The target is a bacterial protein of the alkylhydroperoxidase AhpD family. The site on it spans several helices and the loops between them, mixing charged side chains with small nonpolar patches.

Target sequence: MAWNPKEIMKELQQNMKEVGEVRPEVQAFVEFTGKLMTPRALDLKTKELLCVAIAVYTKCEYCIVTHVYNALKAGATKDEIMEAALVATEFGGGPAVSHCVTLVNETIKEFAHEFKK

The starting design was a helical minibinder of 86 residues: GNPFIDELRRVHADVAREYAGEMDAADRERMRRYASEYIDTVAEYLEEHGDDALSEAERDAIADNLENALENIVIGARARKRLRNQ

All structures and outcomes here were predicted by computer, and none was measured in a lab. A script made each candidate by changing the template, meaning the best design so far. Changes always refer to the binder, and target residues are labelled as such.

## Candidate 1: Y45F/L54M/E58W

Y45, on binder helix 2, lay against target P39, R40 and D43. E58, on helix 3, sat near that same aspartate despite their shared charge, and loop residue L54 had no steady contact. The result was a large predicted loss, and the binder could no longer be placed with confidence. Removing an apparent repulsion was not enough; the missing hydroxyl or the bulky tryptophan may have cost more.

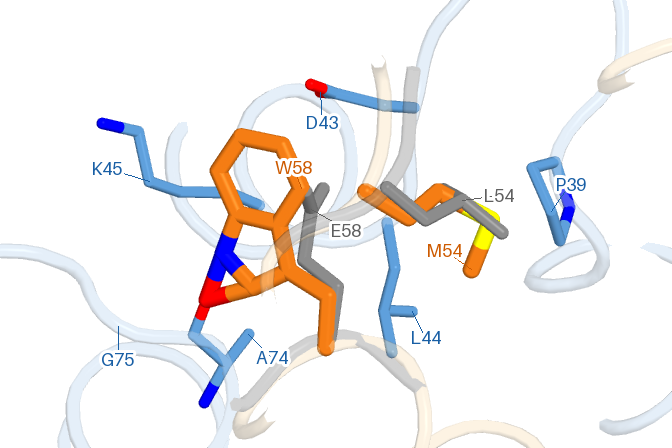
E58W and L54M near target P39, D43 and K45, with old side chains in gray, new ones in orange and target residues in blue. Each close-up shows one of several predicted models, with close polar atoms joined by dashes; some don't hold up in repeat predictions, and the text doesn't count them.

## Candidate 2: Y34N/I62V/N72Q

Y34 rested on target E31 and K35, I62 on target P39, and N72 on target V30. Changing them brought a large predicted loss, with no reliable binding mode. Shortening the side chains at 34 and 62 probably gave up useful packing.

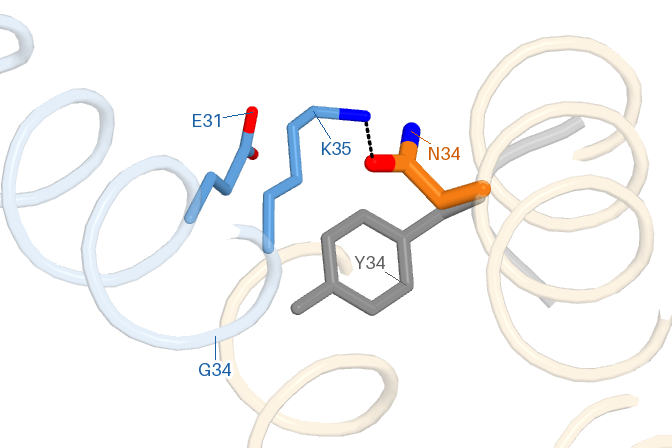
Y34N beside target E31, G34 and K35.

## Candidate 3: T41Q/V42I/N65W

T41 touched target T38 and hydrogen-bonded to target R40. V42 had no regular partner, while N65 grazed target L44 and K73. A predicted loss followed, leaving the complex uncertain. All three replacements are larger, so crowding is a possible cause.

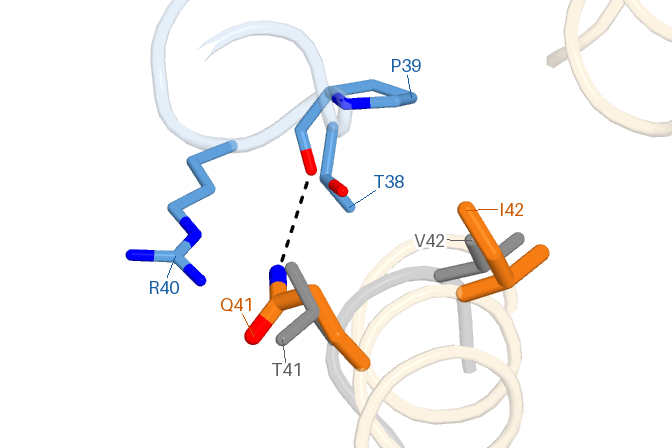
T41Q and V42I near target T38, P39 and R40.

## Candidate 4: Y45E/A57F/I75K

Y45 covered the target loop around P39, A57 brushed target K73 through G75, and I75 leaned on target E21. The predicted loss was large, and no dependable pose emerged. Glutamate at 45 trades an aromatic face for a negative charge near target D43, which may have contributed.

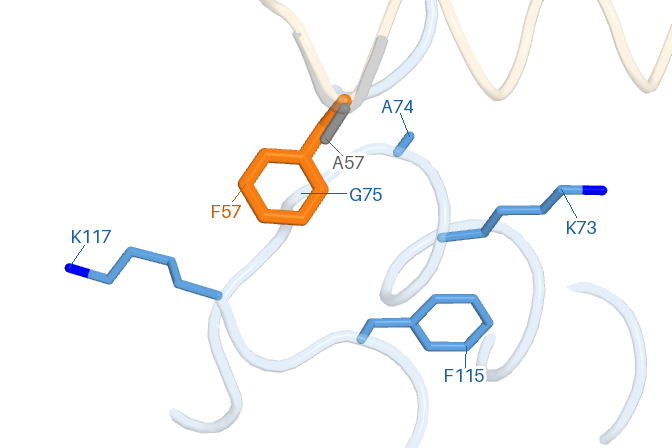
A57F near target K73, A74 and G75.

## Candidate 5: H12Y/N65R/A77V

Neither H12 nor A77 had a steady contact, and N65 only skimmed target L44 and K73. This was a predicted loss, with the binder's position left in doubt. The arginine is the natural suspect, since only its position had been touching the target.

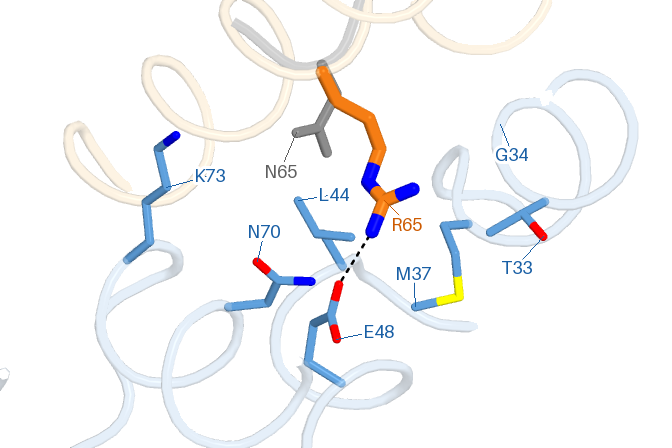
N65R among target M37, L44, E48 and K73.

## Candidate 6: Y34R/E37D

Both original residues engaged target K35, Y34 by packing and E37 through a salt bridge. The pair gave a predicted loss and no trustworthy pose. Aspartate keeps the charge but may fall short of the lysine, while arginine could repel it.

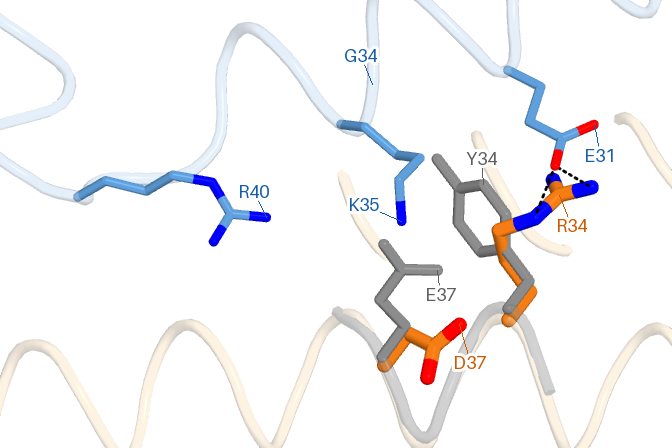
Y34R and E37D near target E31, K35 and R40.

## Candidate 7: S55T/E58Y

Loop residue S55 lightly touched target A74, and E58 lay against target D43. A large predicted loss resulted, without a clear docking arrangement. As in candidate 1, an aromatic ring at 58 may have been a poor fit, though it was not tested alone.

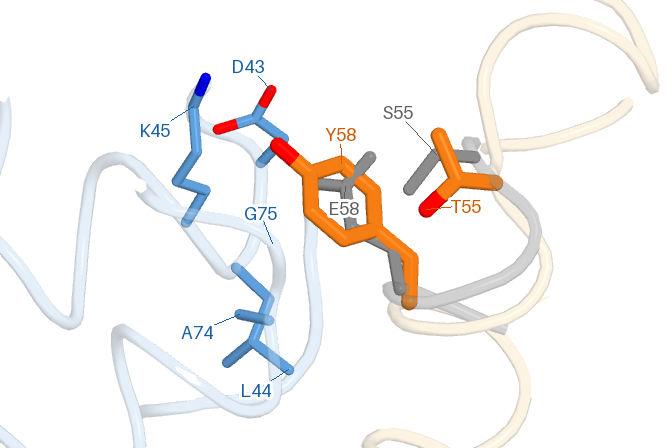
E58Y and S55T near target D43, K45 and A74.

## Candidate 8: S55K/E58N/A61V

S55 and E58, beside target A74 and D43 respectively, changed along with A61, which sat against target K73. Again the predicted loss was large and the pose unreliable. Both polar changes make the binder more positive near target K45 and K73, which could be unfavorable, and valine needs more room than alanine.

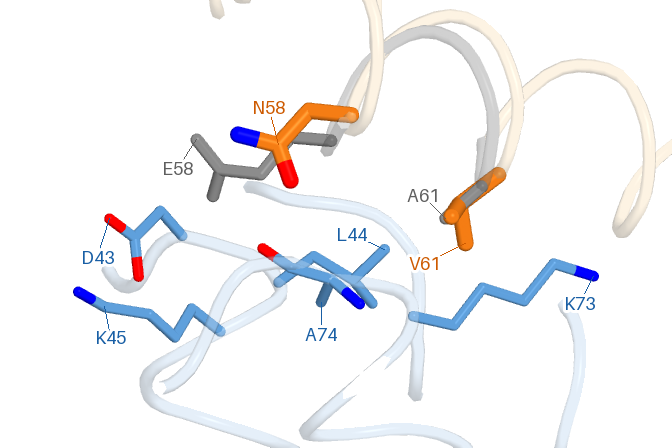
A61V and E58N near target D43, K45 and K73.

## Candidate 9: Y34H/A61W/A79K

Y34 contacted target E31 and K35, A61 met target K73, and A79 just reached target E21. The combination produced a large predicted loss, with no convincing placement. Tryptophan in an alanine's space could hold the helices apart, although the other changes may share the blame.

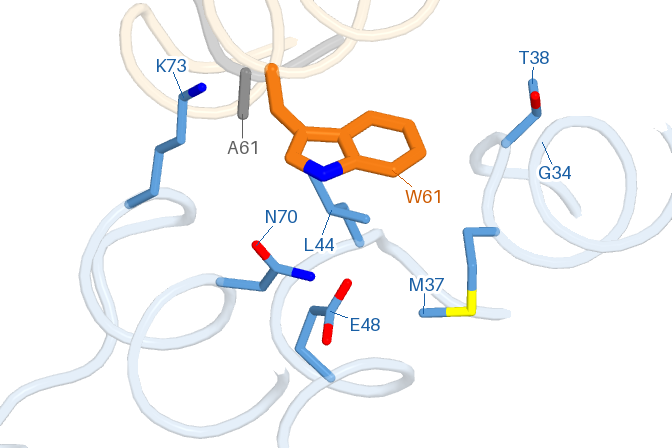
A61W among target M37, L44, E48 and K73.

## Candidate 10: Y45H/H49Q/A61G

Y45 lay across target P39, R40 and D43, H49 grazed target R40, and A61 touched target K73. Here too came a large predicted loss and an unresolved pose. Histidine offers less packing surface than tyrosine, and glycine tends to loosen helices; either could have mattered.

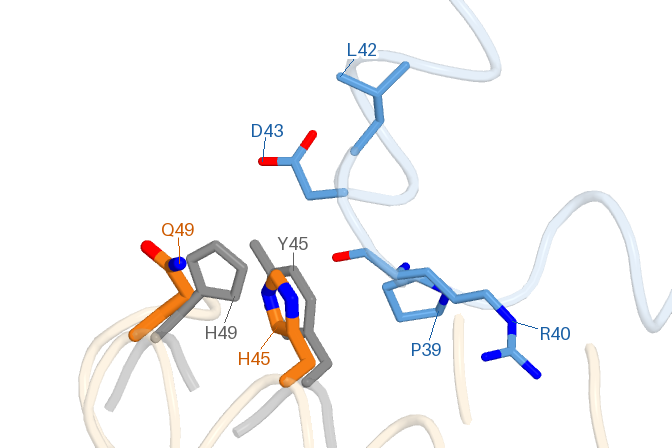
Y45H and H49Q beside target P39, R40 and D43.

## Candidate 11: T41I/H49D

Both positions faced target R40, T41 with a hydrogen bond and H49 with a glancing touch. The outcome was a large predicted loss, and no firm complex was modelled. Isoleucine cannot make threonine's side-chain hydrogen bond and, like the earlier glutamine, may be too big here.

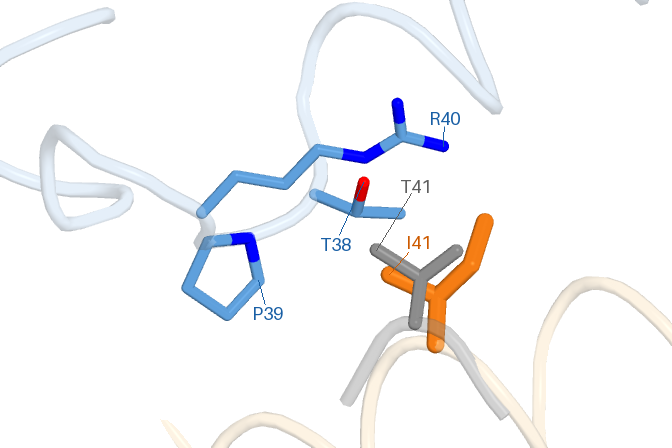
T41I beside target T38, P39 and R40.

## Candidate 12: N72Y/I75L/A77V

On helix 3, N72 touched target V30, I75 touched target E21, and A77 had no steady partner. These changes delivered a large predicted gain and became the new template.

Y72 now spread over target M16, K17, V26 and V30. L75 reached target K17 as well as E21, while V77 only brushed target Q27. Unchanged neighbors joined in, with I73 settling against target Q27 and E31, and R78 against target E21. The likeliest explanation is that the tyrosine ring covers a largely nonpolar patch better than an amide can, with leucine adding contact along the lysine's hydrocarbon stem. No change was isolated, however.

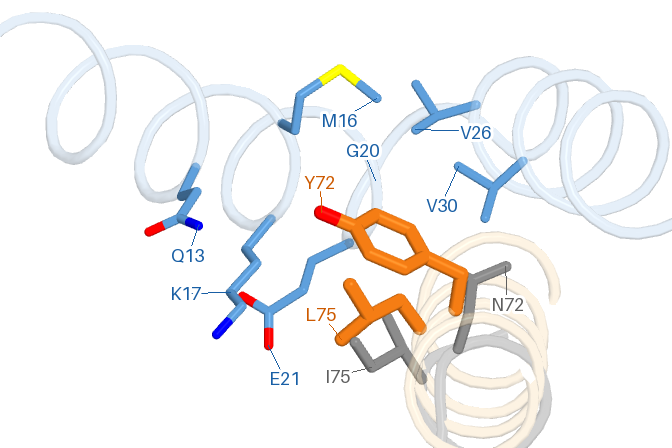
N72Y and I75L near target M16, K17, E21, V26 and V30.

## Candidate 13: Y34E/E71W/L75D

In the new template, Y34 lay on target E31 and K35 and hydrogen-bonded to the backbone of the former. L75 covered target K17 and E21, and E71 had no lasting contact. The candidate suffered a large predicted loss, with no credible pose. Replacing packing residues with acids beside target E31 and E21 probably added repulsion while removing contact surface.

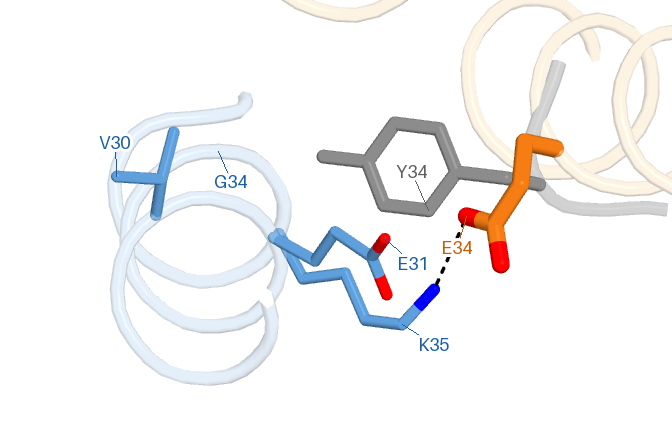
Y34E near target V30, E31 and K35.

## Candidate 14: R30K/I62F/L83F

R30 skimmed target Q27, while I62 and L83 rested on target prolines P39 and P24, respectively. The predicted loss was large, and the binding mode became uncertain. Rigid phenyl rings may not fit where the aliphatic side chains did. Together with candidate 2, this hints that size matters at 62.

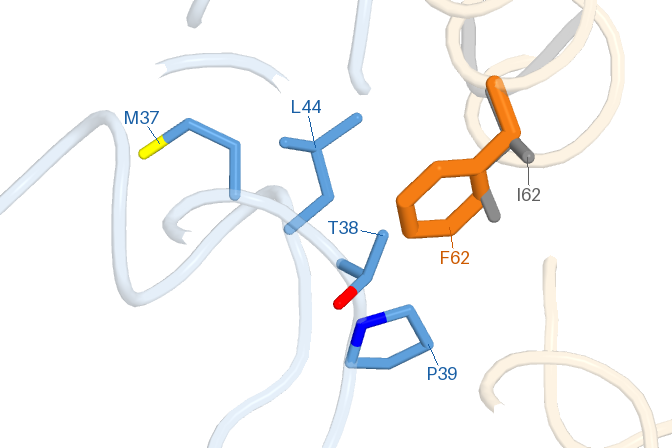
I62F near target M37, P39 and L44.

## Candidate 15: E29R/R30E/H49R

On helix 2, E29 had no consistent contact, R30 grazed target Q27, and H49 grazed target R40. The result was a predicted gain, and all three changes were carried forward.

E30 hydrogen-bonded to target Q27, despite lying near the like-charged target E31. R49 reached the backbone of target A41 with another hydrogen bond, while R29 found no steady partner. Turning glancing contacts into hydrogen bonds toward both ends of the helix plausibly steadied it.

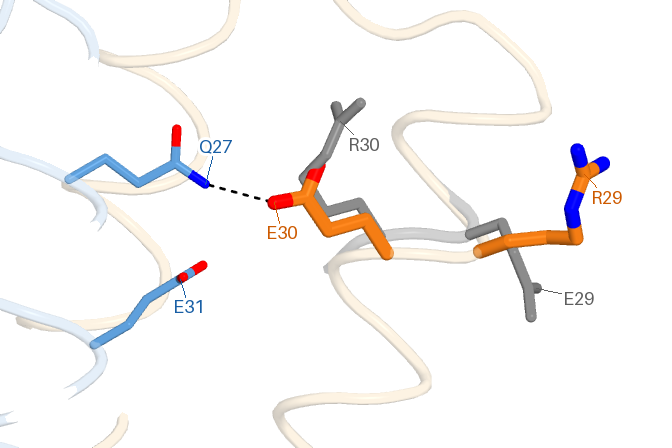
R30E and E29R with target Q27 and E31.

## Candidate 16: H12Y/L54V

H12, on helix 1, had no regular contact, and L54 lightly touched target P39. This pair gave a predicted gain and entered the template.

Neither new residue touched the target steadily, so their own contacts do not explain the result. E58 did acquire a hydrogen bond to the backbone of target K45, perhaps through a small shift in the nearby binder loop. H12Y, like A77V, had been part of the losing candidate 5, a reminder that a group's outcome need not apply to each member.

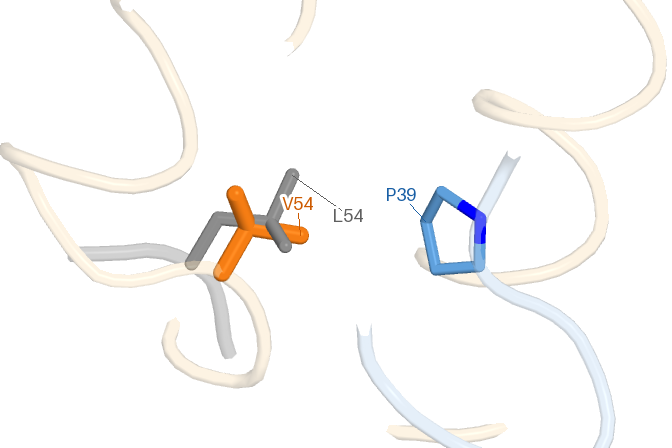
L54V with target P39.

## Candidate 17: A26D/D27N/N65R

A26 and D27 had no steady partners, and N65 made only faint contact with target L44. The changes led to a predicted loss.

Yet R65 lay against target G34 and M37 and formed a salt bridge with target E48, and R49 regained a hydrogen bond to the backbone of target A41. D26 and N27 stayed unengaged. These contacts do not account for the loss. Both candidates carrying N65R fell behind, so the cost of partly burying arginine may outweigh its salt bridge.

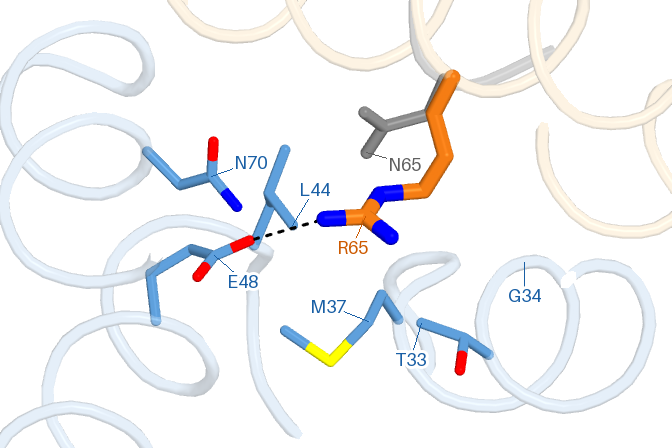
N65R among target G34, M37, L44 and E48.

## Candidate 18: R49M/E58M/R82I

In the template, R49 and E58 hydrogen-bonded to the backbones of target R40 and K45, respectively, and R82 leaned on target V22. A large predicted loss followed, with no secure placement of the binder. Methionine cannot replace those hydrogen bonds, which is a likely cause.

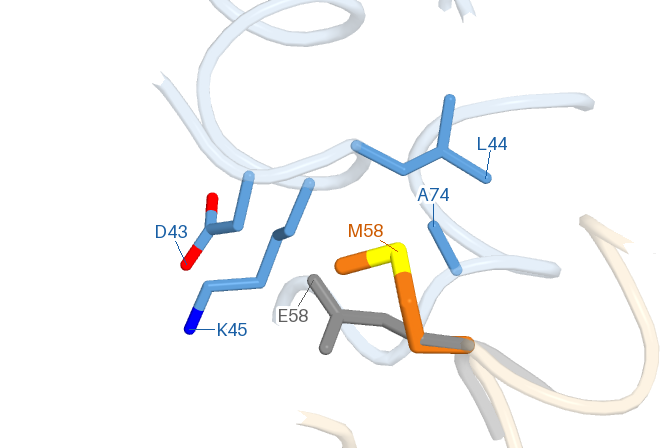
E58M near target D43, L44 and K45, with the variant laid onto the template's pose.

## The final design

Candidate 16 was the best overall, carrying H12Y/E29R/R30E/H49R/L54V/N72Y/I75L/A77V. It represented a large predicted gain over the start, with a confidently modelled interface.

Final sequence: GNPFIDELRRVYADVAREYAGEMDAADRREMRRYASEYIDTVAEYLEERGDDAVSEAERDAIADNLENALEYIVLGVRARKRLRNQ

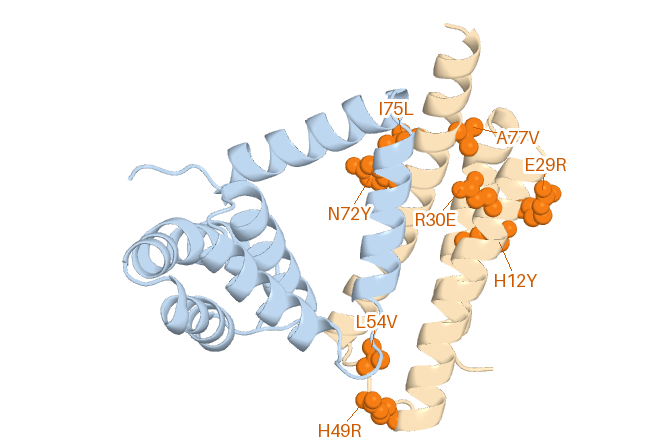
The final complex, with the target in pale blue, the binder in pale orange and side chains that differ from the start as orange spheres.

## What this target wants

The predictions favor broad packing from binder helix 3: an aromatic residue at 72 over target M16, K17, V26 and V30, supported by aliphatic residues at 73 and 75. Farther along, R78, A79, R80, R82 and L83 cover target E21 through P24 and Q27. Earlier in that helix, the favored design keeps isoleucine at 62 against target P39, with a small alanine at 61 and an acid at 64 against target K73.

On helix 2, the predictions favor tyrosines at 34 and 45, threonine at 41, and glutamate at 37 to pair with target K35. Hydrogen bonds complete the interface, from E30 to target Q27 and from R49 and helix 3's E58 to the target backbone.

Because changes always came in groups, the warnings are tentative. The predictions argue against acids at 34, 45 and 75, added bulk at 41, 61 and 65, and resizing 62. They also discourage replacing E58 merely because it sits near another acid, since every candidate that did so showed a large predicted loss.